User: The target is a DUF4142 domain-containing protein from Acetobacter.

Target sequence: MSFVFRHRVRVFSPLLLVLSGLGGCAYVTPEQPRAPALPVLAKPPPFTAADAEFVQTLNTMDLAQIALAKSATTQAGRSDIALLGATIAKDLGAVQARLAKVATAHTLSLTDKPAPAEQKRIAWVQSAHGAVFDRRYIRYFASAYARIKPALARQVATGTDPTVVAIARDVQTRLADYQAAMR

Starting binder: SGAYNDVKIAYELFRDESGDREALAELRVVYRAAADMDERRRRGEFEGREEERREREEVYEILYRFLQQYGDRIQREHPEIFDALADAYDELRR

The two are predicted to dock like this:
Amino acid sequence: MSFVFRHRVRVFSPLLLVLSGLGGCAYVTPEQPRAPALPVLAKPPPFTAADAEFVQTLNTMDLAQIALAKSATTQAGRSDIALLGATIAKDLGAVQARLAKVATAHTLSLTDKPAPAEQKRIAWVQSAHGAVFDRRYIRYFASAYARIKPALARQVATGTDPTVVAIARDVQTRLADYQAAMR
Amino acid sequence: SGAYNDVKIAYELFRDESGDREALAELRVVYRAAADMDERRRRGEFEGREEERREREEVYEILYRFLQQYGDRIQREHPEIFDALADAYDELRR
């Protein structure tokens, strides 16, 4: 019962008596706060120029990785590399969809093509089939992972946008797992 | 030829990504030698297998000297470029 007051005197129960033991009532208006203070809510974390740069960098890496992962499904010599390629293409496609949502929310333009240097690397890997493809693909993945790794770590450590940080952590875990599986 | 394509890709990536002008100048020598051999093969300009073998050995030697001097650093700093040069090296050796 919100008013245990009732116990001895509740048969009377005039509002007057309630004030003495409880405080907190909207009592005589002169001391009533004009309005309850709004809780000091953390304002939404700002989306920074660093967040934008990371999203654009990750988008570029994603496009390259997806293109080669799709090639692996038909060009790999090892069946485990072909299967991993299908997994990577699906997983990083989902990451790219998350990046697109972030970009739309912040009016960012994302490229639809890898950087020119990555296009050359992709073409060189794609020019091979079988065991040669596998070796080139595994090397490409290790190199691309090494290149993006500092940006992932920096975003996880210092990023302010929680959505972008969550994406960075997810990608960090995924790329480590893929590299382990490519051995 | 696969060796020419591998050297070409390595040269173009190294040109775009490395600040080492001296190594780039040496890699350009390899690229030009591989390109000349590839063009002569495509045009049928070799008088026989022996001349083609000698040209291939010349390109192989130039690439070998480049890798001997720069290979370890390129492998550490640009592993994909190194792999392309190594693939070219292996092909020229055959």
């Amino acid at each position: 019962m919100s008013f245990v007051f009732r116990h001895r005197v509740r048969v009377f129960s005039p509002l007057l008596l309630v004030l003495s033991g409880l405080g907190g009532c909207a009592y005589v208006t002169p001391e009533q706060p004009r309005a309850p203070a709004l809780p000091v809510l953390a304002k939404p974390p700002p989306f920074t120029a660093a967040d934008a740069e990371f999203v654009q960098t990750l988008n570029t890496m994603d496009l390259a990785q997806i293109a080669l992962a799709k090639s692996a499904t038909t060009q790999a010599g090892r069946s485990d590399i072909a299967l991993l390629g299908a997994t990577i293409a699906k997983d990083l496609g989902a990451v790219q969809a998350r990046l697109a949502k972030v970009a739309t929310a912040h009016t960012l333009s994302l490229t639809d093509k890898p950087a020119p240097a990555e296009q050359k690397r992709i073409a060189w890997v794609q020019s091979a089939h079988g065991a040669v493809f596998d070796r080139r693909y595994i090397r490409y993945f290790a190199s691309a992972y090494a290149r993006i790794k500092p940006a992932l770590a920096r975003q996880v450590a210092t990023g302010t946008d929680p959505t972008v940080v969550a994406i960075a952590r997810d990608v960090q875990t995924r790329l480590a797992d893929y590299q382990a599986a490519m051995r | 030829s696969g060796a020419y394509n591998d050297v070409k890709i390595a040269y173009e990536l190294f040109r775009d990504e490395s600040g080492d002008r001296e190594a780039l100048a040496e890699l350009r020598v390899v690229y030009r030698a591989a390109a000349d051999m590839d063009e002569r093969r495509r045009r049928g300009e070799f008088e026989g297998r022996e001349e083609e073998r000698r040209e291939r050995e010349e390109v192989y030697e130039i690439l070998y000297r480049f890798l001997q001097q720069y290979g370890d650093r390129i492998q550490r700093e640009h592993p994909e470029i190194f792999d392309a040069l190594a693939d070219a090296y292996d092909e020229l050796r055959r």

Expert: All structures and binding changes here are computed predictions, with no measurement to confirm them.

User: What does A84Y do to the starting binder?

Expert: The binder's A84, on helix 4, rests against the target's W124. Tyrosine here is predicted to destabilize the complex severely, so the starting design remains the incumbent. The model finds no reliable placement for the variant, perhaps because a broad, rigid ring cannot fit beside W124.

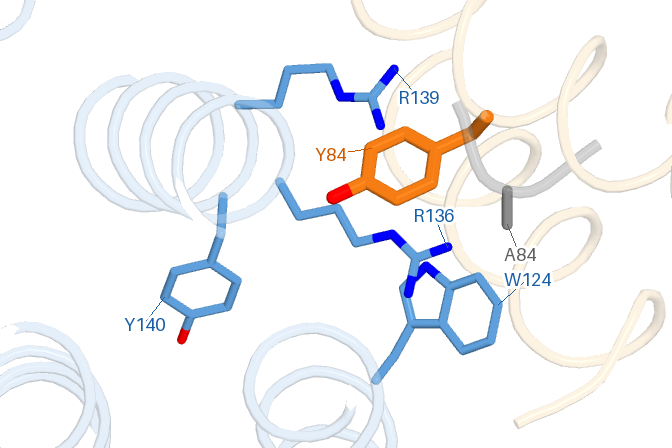
A84Y is shown with the old side chain in gray, the new one in orange, and target residues W124, R136, R139 and Y140 in blue. The close-ups each come from a single predicted structure, whose polar contacts are dashed; only those that persist from model to model count as bonds in the text.

User: What about E17Y?

Expert: E17, on binder helix 1, forms a salt bridge with the target's R121. The variant is far less likely to bind, by the model, and is set aside. No convincing bound arrangement emerges. Tyrosine has no negative charge to offer the arginine, which suggests that this pairing helps position the binder.

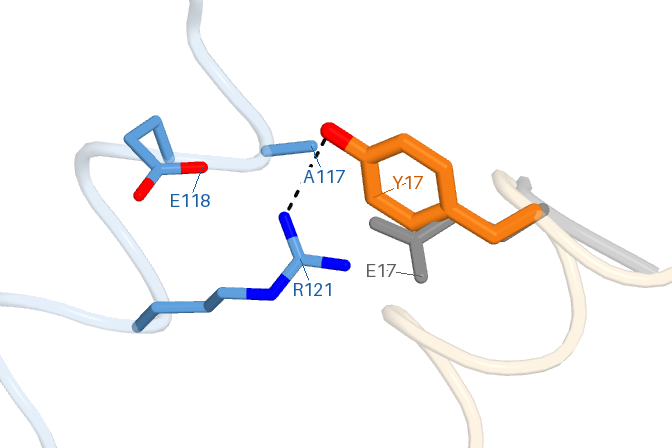
E17Y is shown near target residues A117, E118 and R121.

User: How does E80D fare?

Expert: E80, on binder helix 4, makes salt bridges with the target's R121 and R147 and lies against R139, Y140 and S143. The substitution is predicted to strengthen binding greatly, and it joins the incumbent. D80 touches only R121, keeping that salt bridge. Aspartate holds the same charge on a shorter chain and may give up less freedom on binding, though the contacts alone do not explain so large a gain.

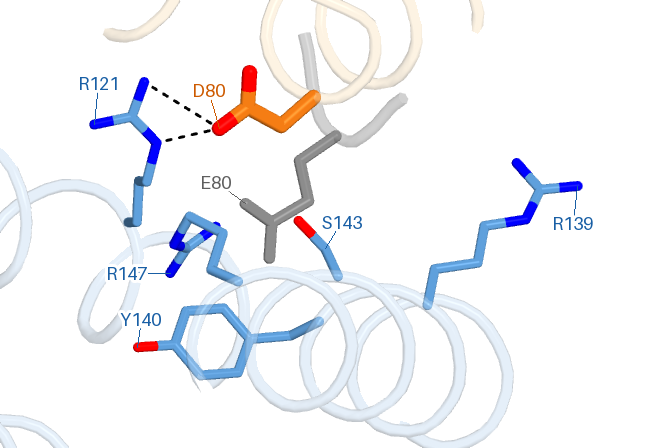
E80D is shown among target residues R121, R139, Y140, S143 and R147.

User: With D80 in place, what does E12Y do?

Expert: The incumbent's E12, on helix 1, lies along the target's K120 and pairs with its charge. The predicted effect is strongly negative, so E12 stays. Y12 still touches K120, but the salt bridge is gone. That loss probably outweighs any relief from the binder's positive R15 no longer sitting near the lysine.

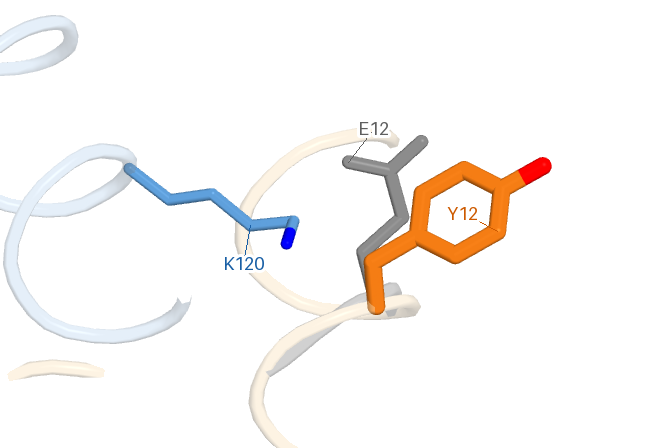
E12Y is shown beside target K120, with the old binder laid onto the new pose.

User: And I9T?

Expert: I9, on binder helix 1, leans on the target's W124. Threonine is predicted to stabilize the complex and is carried forward. T9 touches the same tryptophan with a smaller, more polar side chain. Since the partner is unchanged, the contacts leave the reason for the gain open.

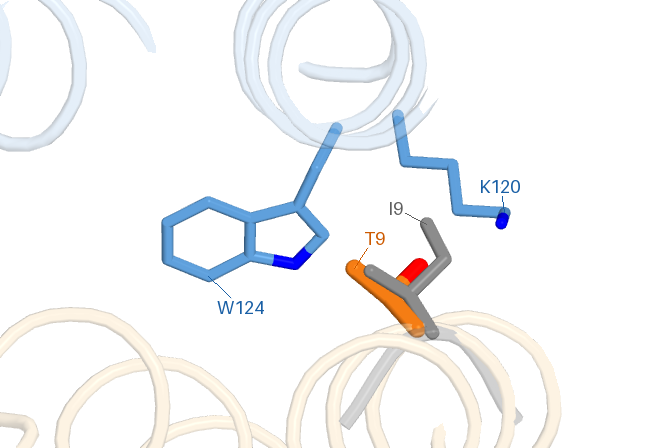
I9T is shown with target residues K120 and W124.

User: What happens with D87R?

Expert: D87, on binder helix 4, touches the target's W124 and forms salt bridges with R135 and R136. Arginine is predicted to weaken binding sharply, and the incumbent stands. The variant cannot be placed with confidence, most likely because reversing the charge turns attraction to those arginines into repulsion.

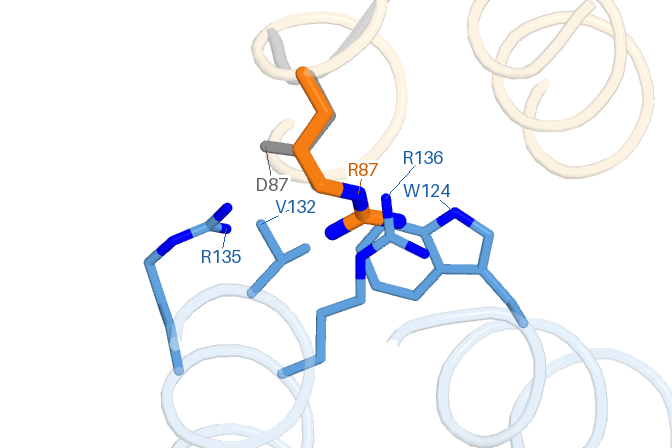
D87R is shown near target W124, V132, R135 and R136, with the variant laid onto the earlier design's pose.

User: How does A84M compare with the incumbent?

Expert: The binder's A84 still meets the target's W124 with just a methyl group. The predicted effect is positive, and M84 is kept alongside D80 and T9. Methionine also lies against W124. Its flexible, nonpolar chain may mould itself to the ring in a way that the stiffer tyrosine cannot.

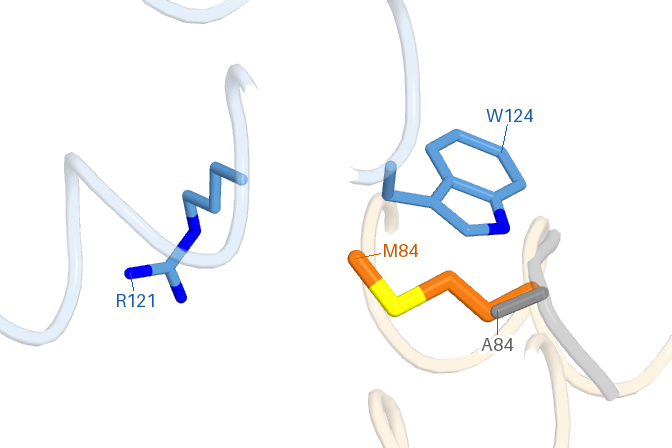
A84M is shown beside target residues R121 and W124.

User: What does the step to R15Y bring?

Expert: R15, on binder helix 1, holds a positive charge near the target's similarly charged K120. Predicted binding is essentially unchanged, so the incumbent keeps R15. Y15 has no lasting contact with the target. The apparent repulsion thus seems to cost little, possibly because both long side chains can bend away.

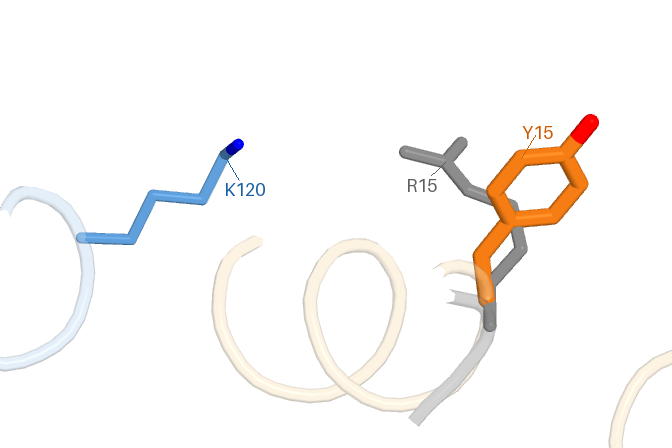
R15Y is shown near target residue K120.

User: What about D83E?

Expert: D83, on binder helix 4, forms a salt bridge with the target's R139. The predicted effect is neutral, and D83 stays. E83 keeps that bridge, adds another to R135 and rests against W124 and R139, while the binder's D87 loses touch with W124. The gains and the loss may offset each other, or retaining the charge may be what mainly counts.

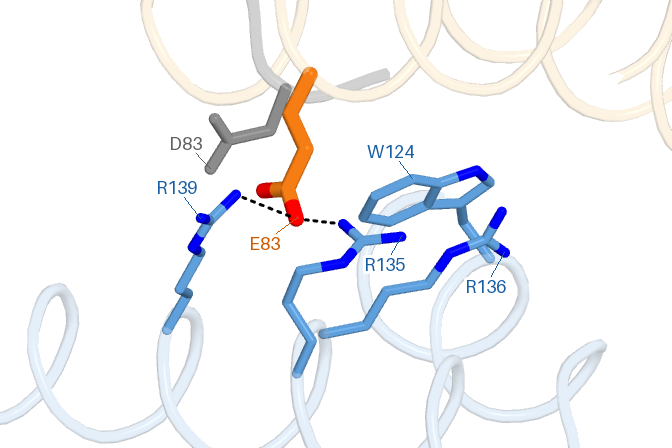
D83E is shown with target residues W124, R135, R136 and R139.

User: How does L13A fare?

Expert: L13, on binder helix 1, nestles among the target's A117, K120 and R121. Alanine is predicted to destabilize the complex greatly and is not kept. The model settles on no dependable binding mode. Lysine and arginine have nonpolar stems beneath their charged tips, and alanine is probably too short to cover that surface as leucine does.

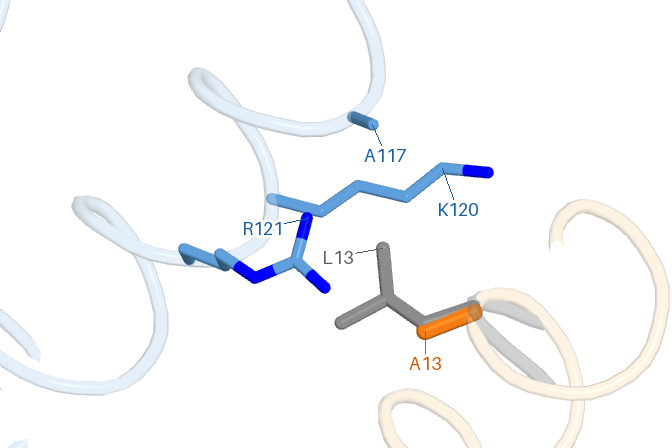
L13A is shown with target A117, K120 and R121, the variant laid onto the earlier design's pose.

User: And R28Q?

Expert: R28 sits on binder helix 2 and has no persistent partner on the target. By the model, the variant is about as likely to bind as the incumbent, which is retained. Q28 does not engage the target either, as expected for a position outside the interface.

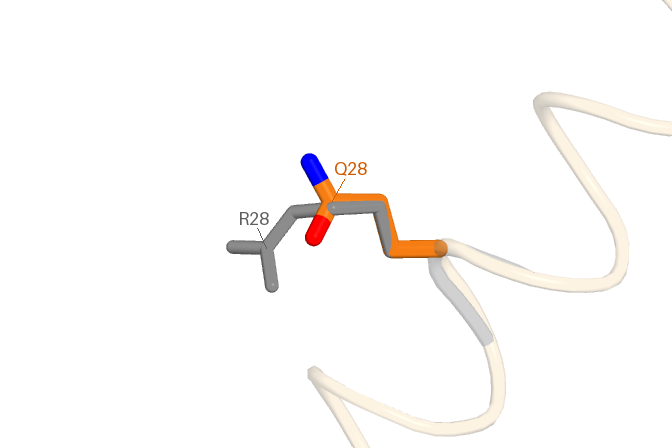
R28Q is shown with the old binder laid onto the new pose and no target residue close enough to draw.

User: What does L13M do?

Expert: This step replaces the binder's leucine against the target's A117, K120 and R121. It is predicted to weaken binding substantially, so L13 stays. M13 reaches K120 and R121 but misses A117, and the binder's E12 no longer lies snugly along K120. Together with the alanine result, this suggests that the site needs leucine's branched shape as well as its nonpolar character.

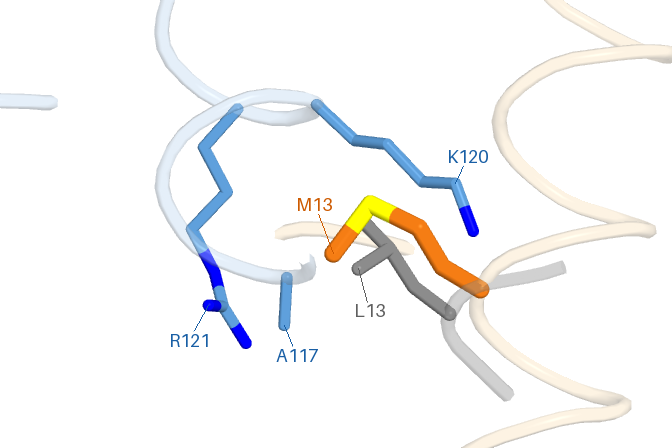
L13M is shown among target residues A117, K120 and R121.

User: What happens with T9W?

Expert: In the incumbent, T9 touches the target's K120 and W124. The predicted stability of the complex hardly moves, and T9 is retained. W9 extends to A123 and S127 as well, and the binder shifts: its D83 meets target W124 and its M84 meets target R121, while its D87 leaves W124. The ring appears to be accommodated by rearrangement, with no net benefit from its wider reach.

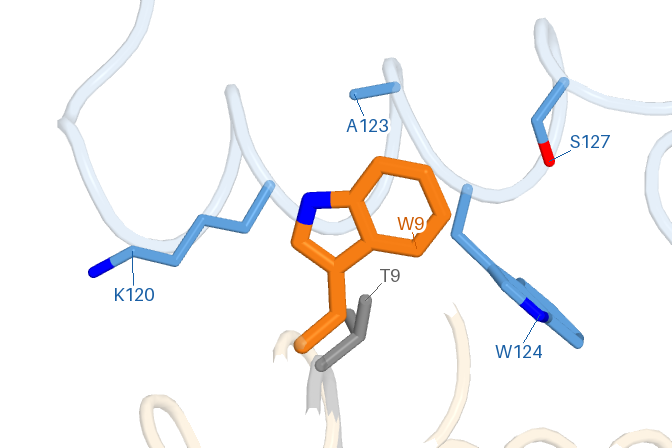
T9W is shown with target residues K120, A123, W124 and S127.

User: How about D87L?

Expert: The binder's D87 pairs with the target's R135 and R136 while touching W124. The predicted effect of leucine is strongly negative, so D87 remains. L87 keeps the W124 contact but forms neither salt bridge. Elsewhere, binder N5 gains a hydrogen bond to target R136, binder D83 settles against target R139, and binder R94 comes near the like-charged target R135. With both leucine and arginine faring badly, the negative charge looks like the key feature.

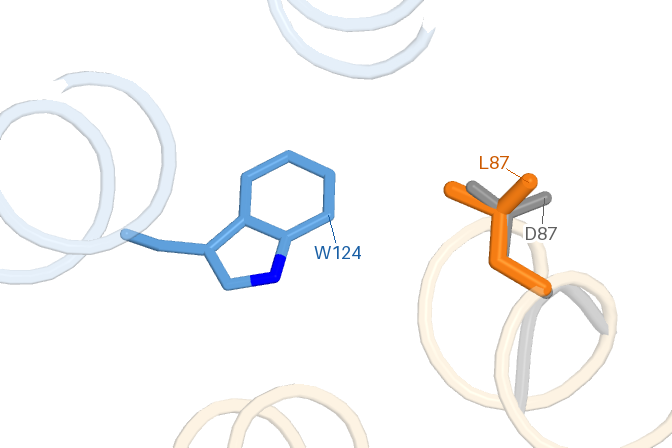
D87L is shown beside target W124, with the old binder laid onto the new pose.

User: What does D83F do?

Expert: The incumbent's D83 is paired with the target's R139. With phenylalanine, the design is much less likely to bind, by the model, and is dropped. F83 lies against R139 without a salt bridge. Binder M84 gains contact with target R121, but helix 1 loosens: D6 loses its hydrogen bond to target W124, T9 leaves that ring, and E12 loses its packing against target K120. The missing charge is a likely cause, perhaps compounded by the ring's bulk.

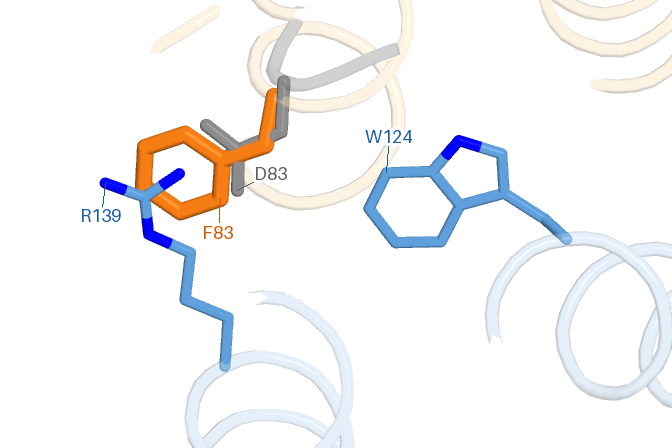
D83F is shown with target residues W124 and R139.

User: And D83T?

Expert: This step starts from the same salt bridge between binder D83 and target R139. Threonine is predicted to destabilize the complex markedly, and the incumbent holds. T83 touches W124 and R139 but forms no bridge, and the binder's T9 and D87 both come away from W124. Binder D80 gains packing and a backbone hydrogen bond with target S143, plus a salt bridge with R147, apparently without compensating. Since glutamate is tolerated while both a small and a large neutral residue are not, charge probably matters more than size here.

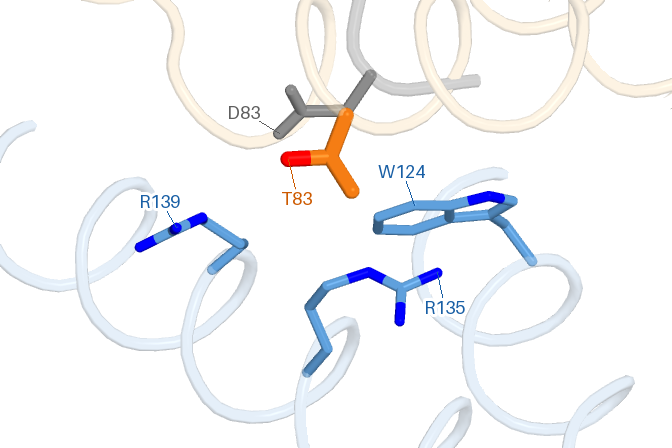
D83T is shown with target residues W124, R135 and R139.

User: Which design is best overall?

Expert: The design carrying I9T/E80D/A84M, which is predicted to bind far more strongly than the start and has a confidently modelled interface.

Final binder: SGAYNDVKTAYELFRDESGDREALAELRVVYRAAADMDERRRRGEFEGREEERREREEVYEILYRFLQQYGDRIQREHPDIFDMLADAYDELRR

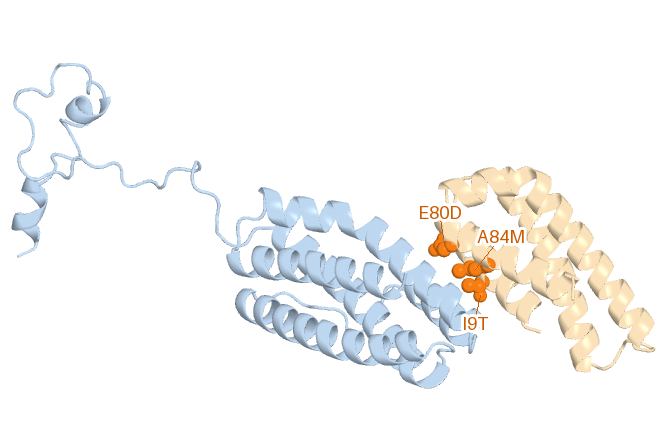
The whole final complex is shown with the target in pale blue, the binder in pale orange and the I9T/E80D/A84M side chains as orange spheres.

User: What does this target want from a binder?

Expert: The predictions favor acidic side chains around a few well-fitted nonpolar ones, presented by binder helices 1 and 4 to a positively charged helical surface surrounding the target's W124.

On helix 1, E12 pairs with target K120 and E17 with target R121. On helix 4, position 83 takes aspartate or glutamate for target R139, D87 serves target R135 and R136, and position 80 strongly prefers aspartate to glutamate beside target R121. The binder's D6 and E91 also pair with target R136, and its D16 with target K120, although no substitution tests them.

For packing, the model favors leucine at binder position 13, against target A117, K120 and R121, and flexible methionine at 84, against W124. At position 9, threonine is preferred to isoleucine, and tryptophan does about as well as threonine.

The predictions argue against neutral replacements for the acids at 12, 17, 83 and 87, a positive charge at 87, alanine or methionine at 13, and tyrosine at 84. R15Y and R28Q make little difference. Touching more of the target does not by itself improve predicted binding, which seems to depend more on matching charge and shape.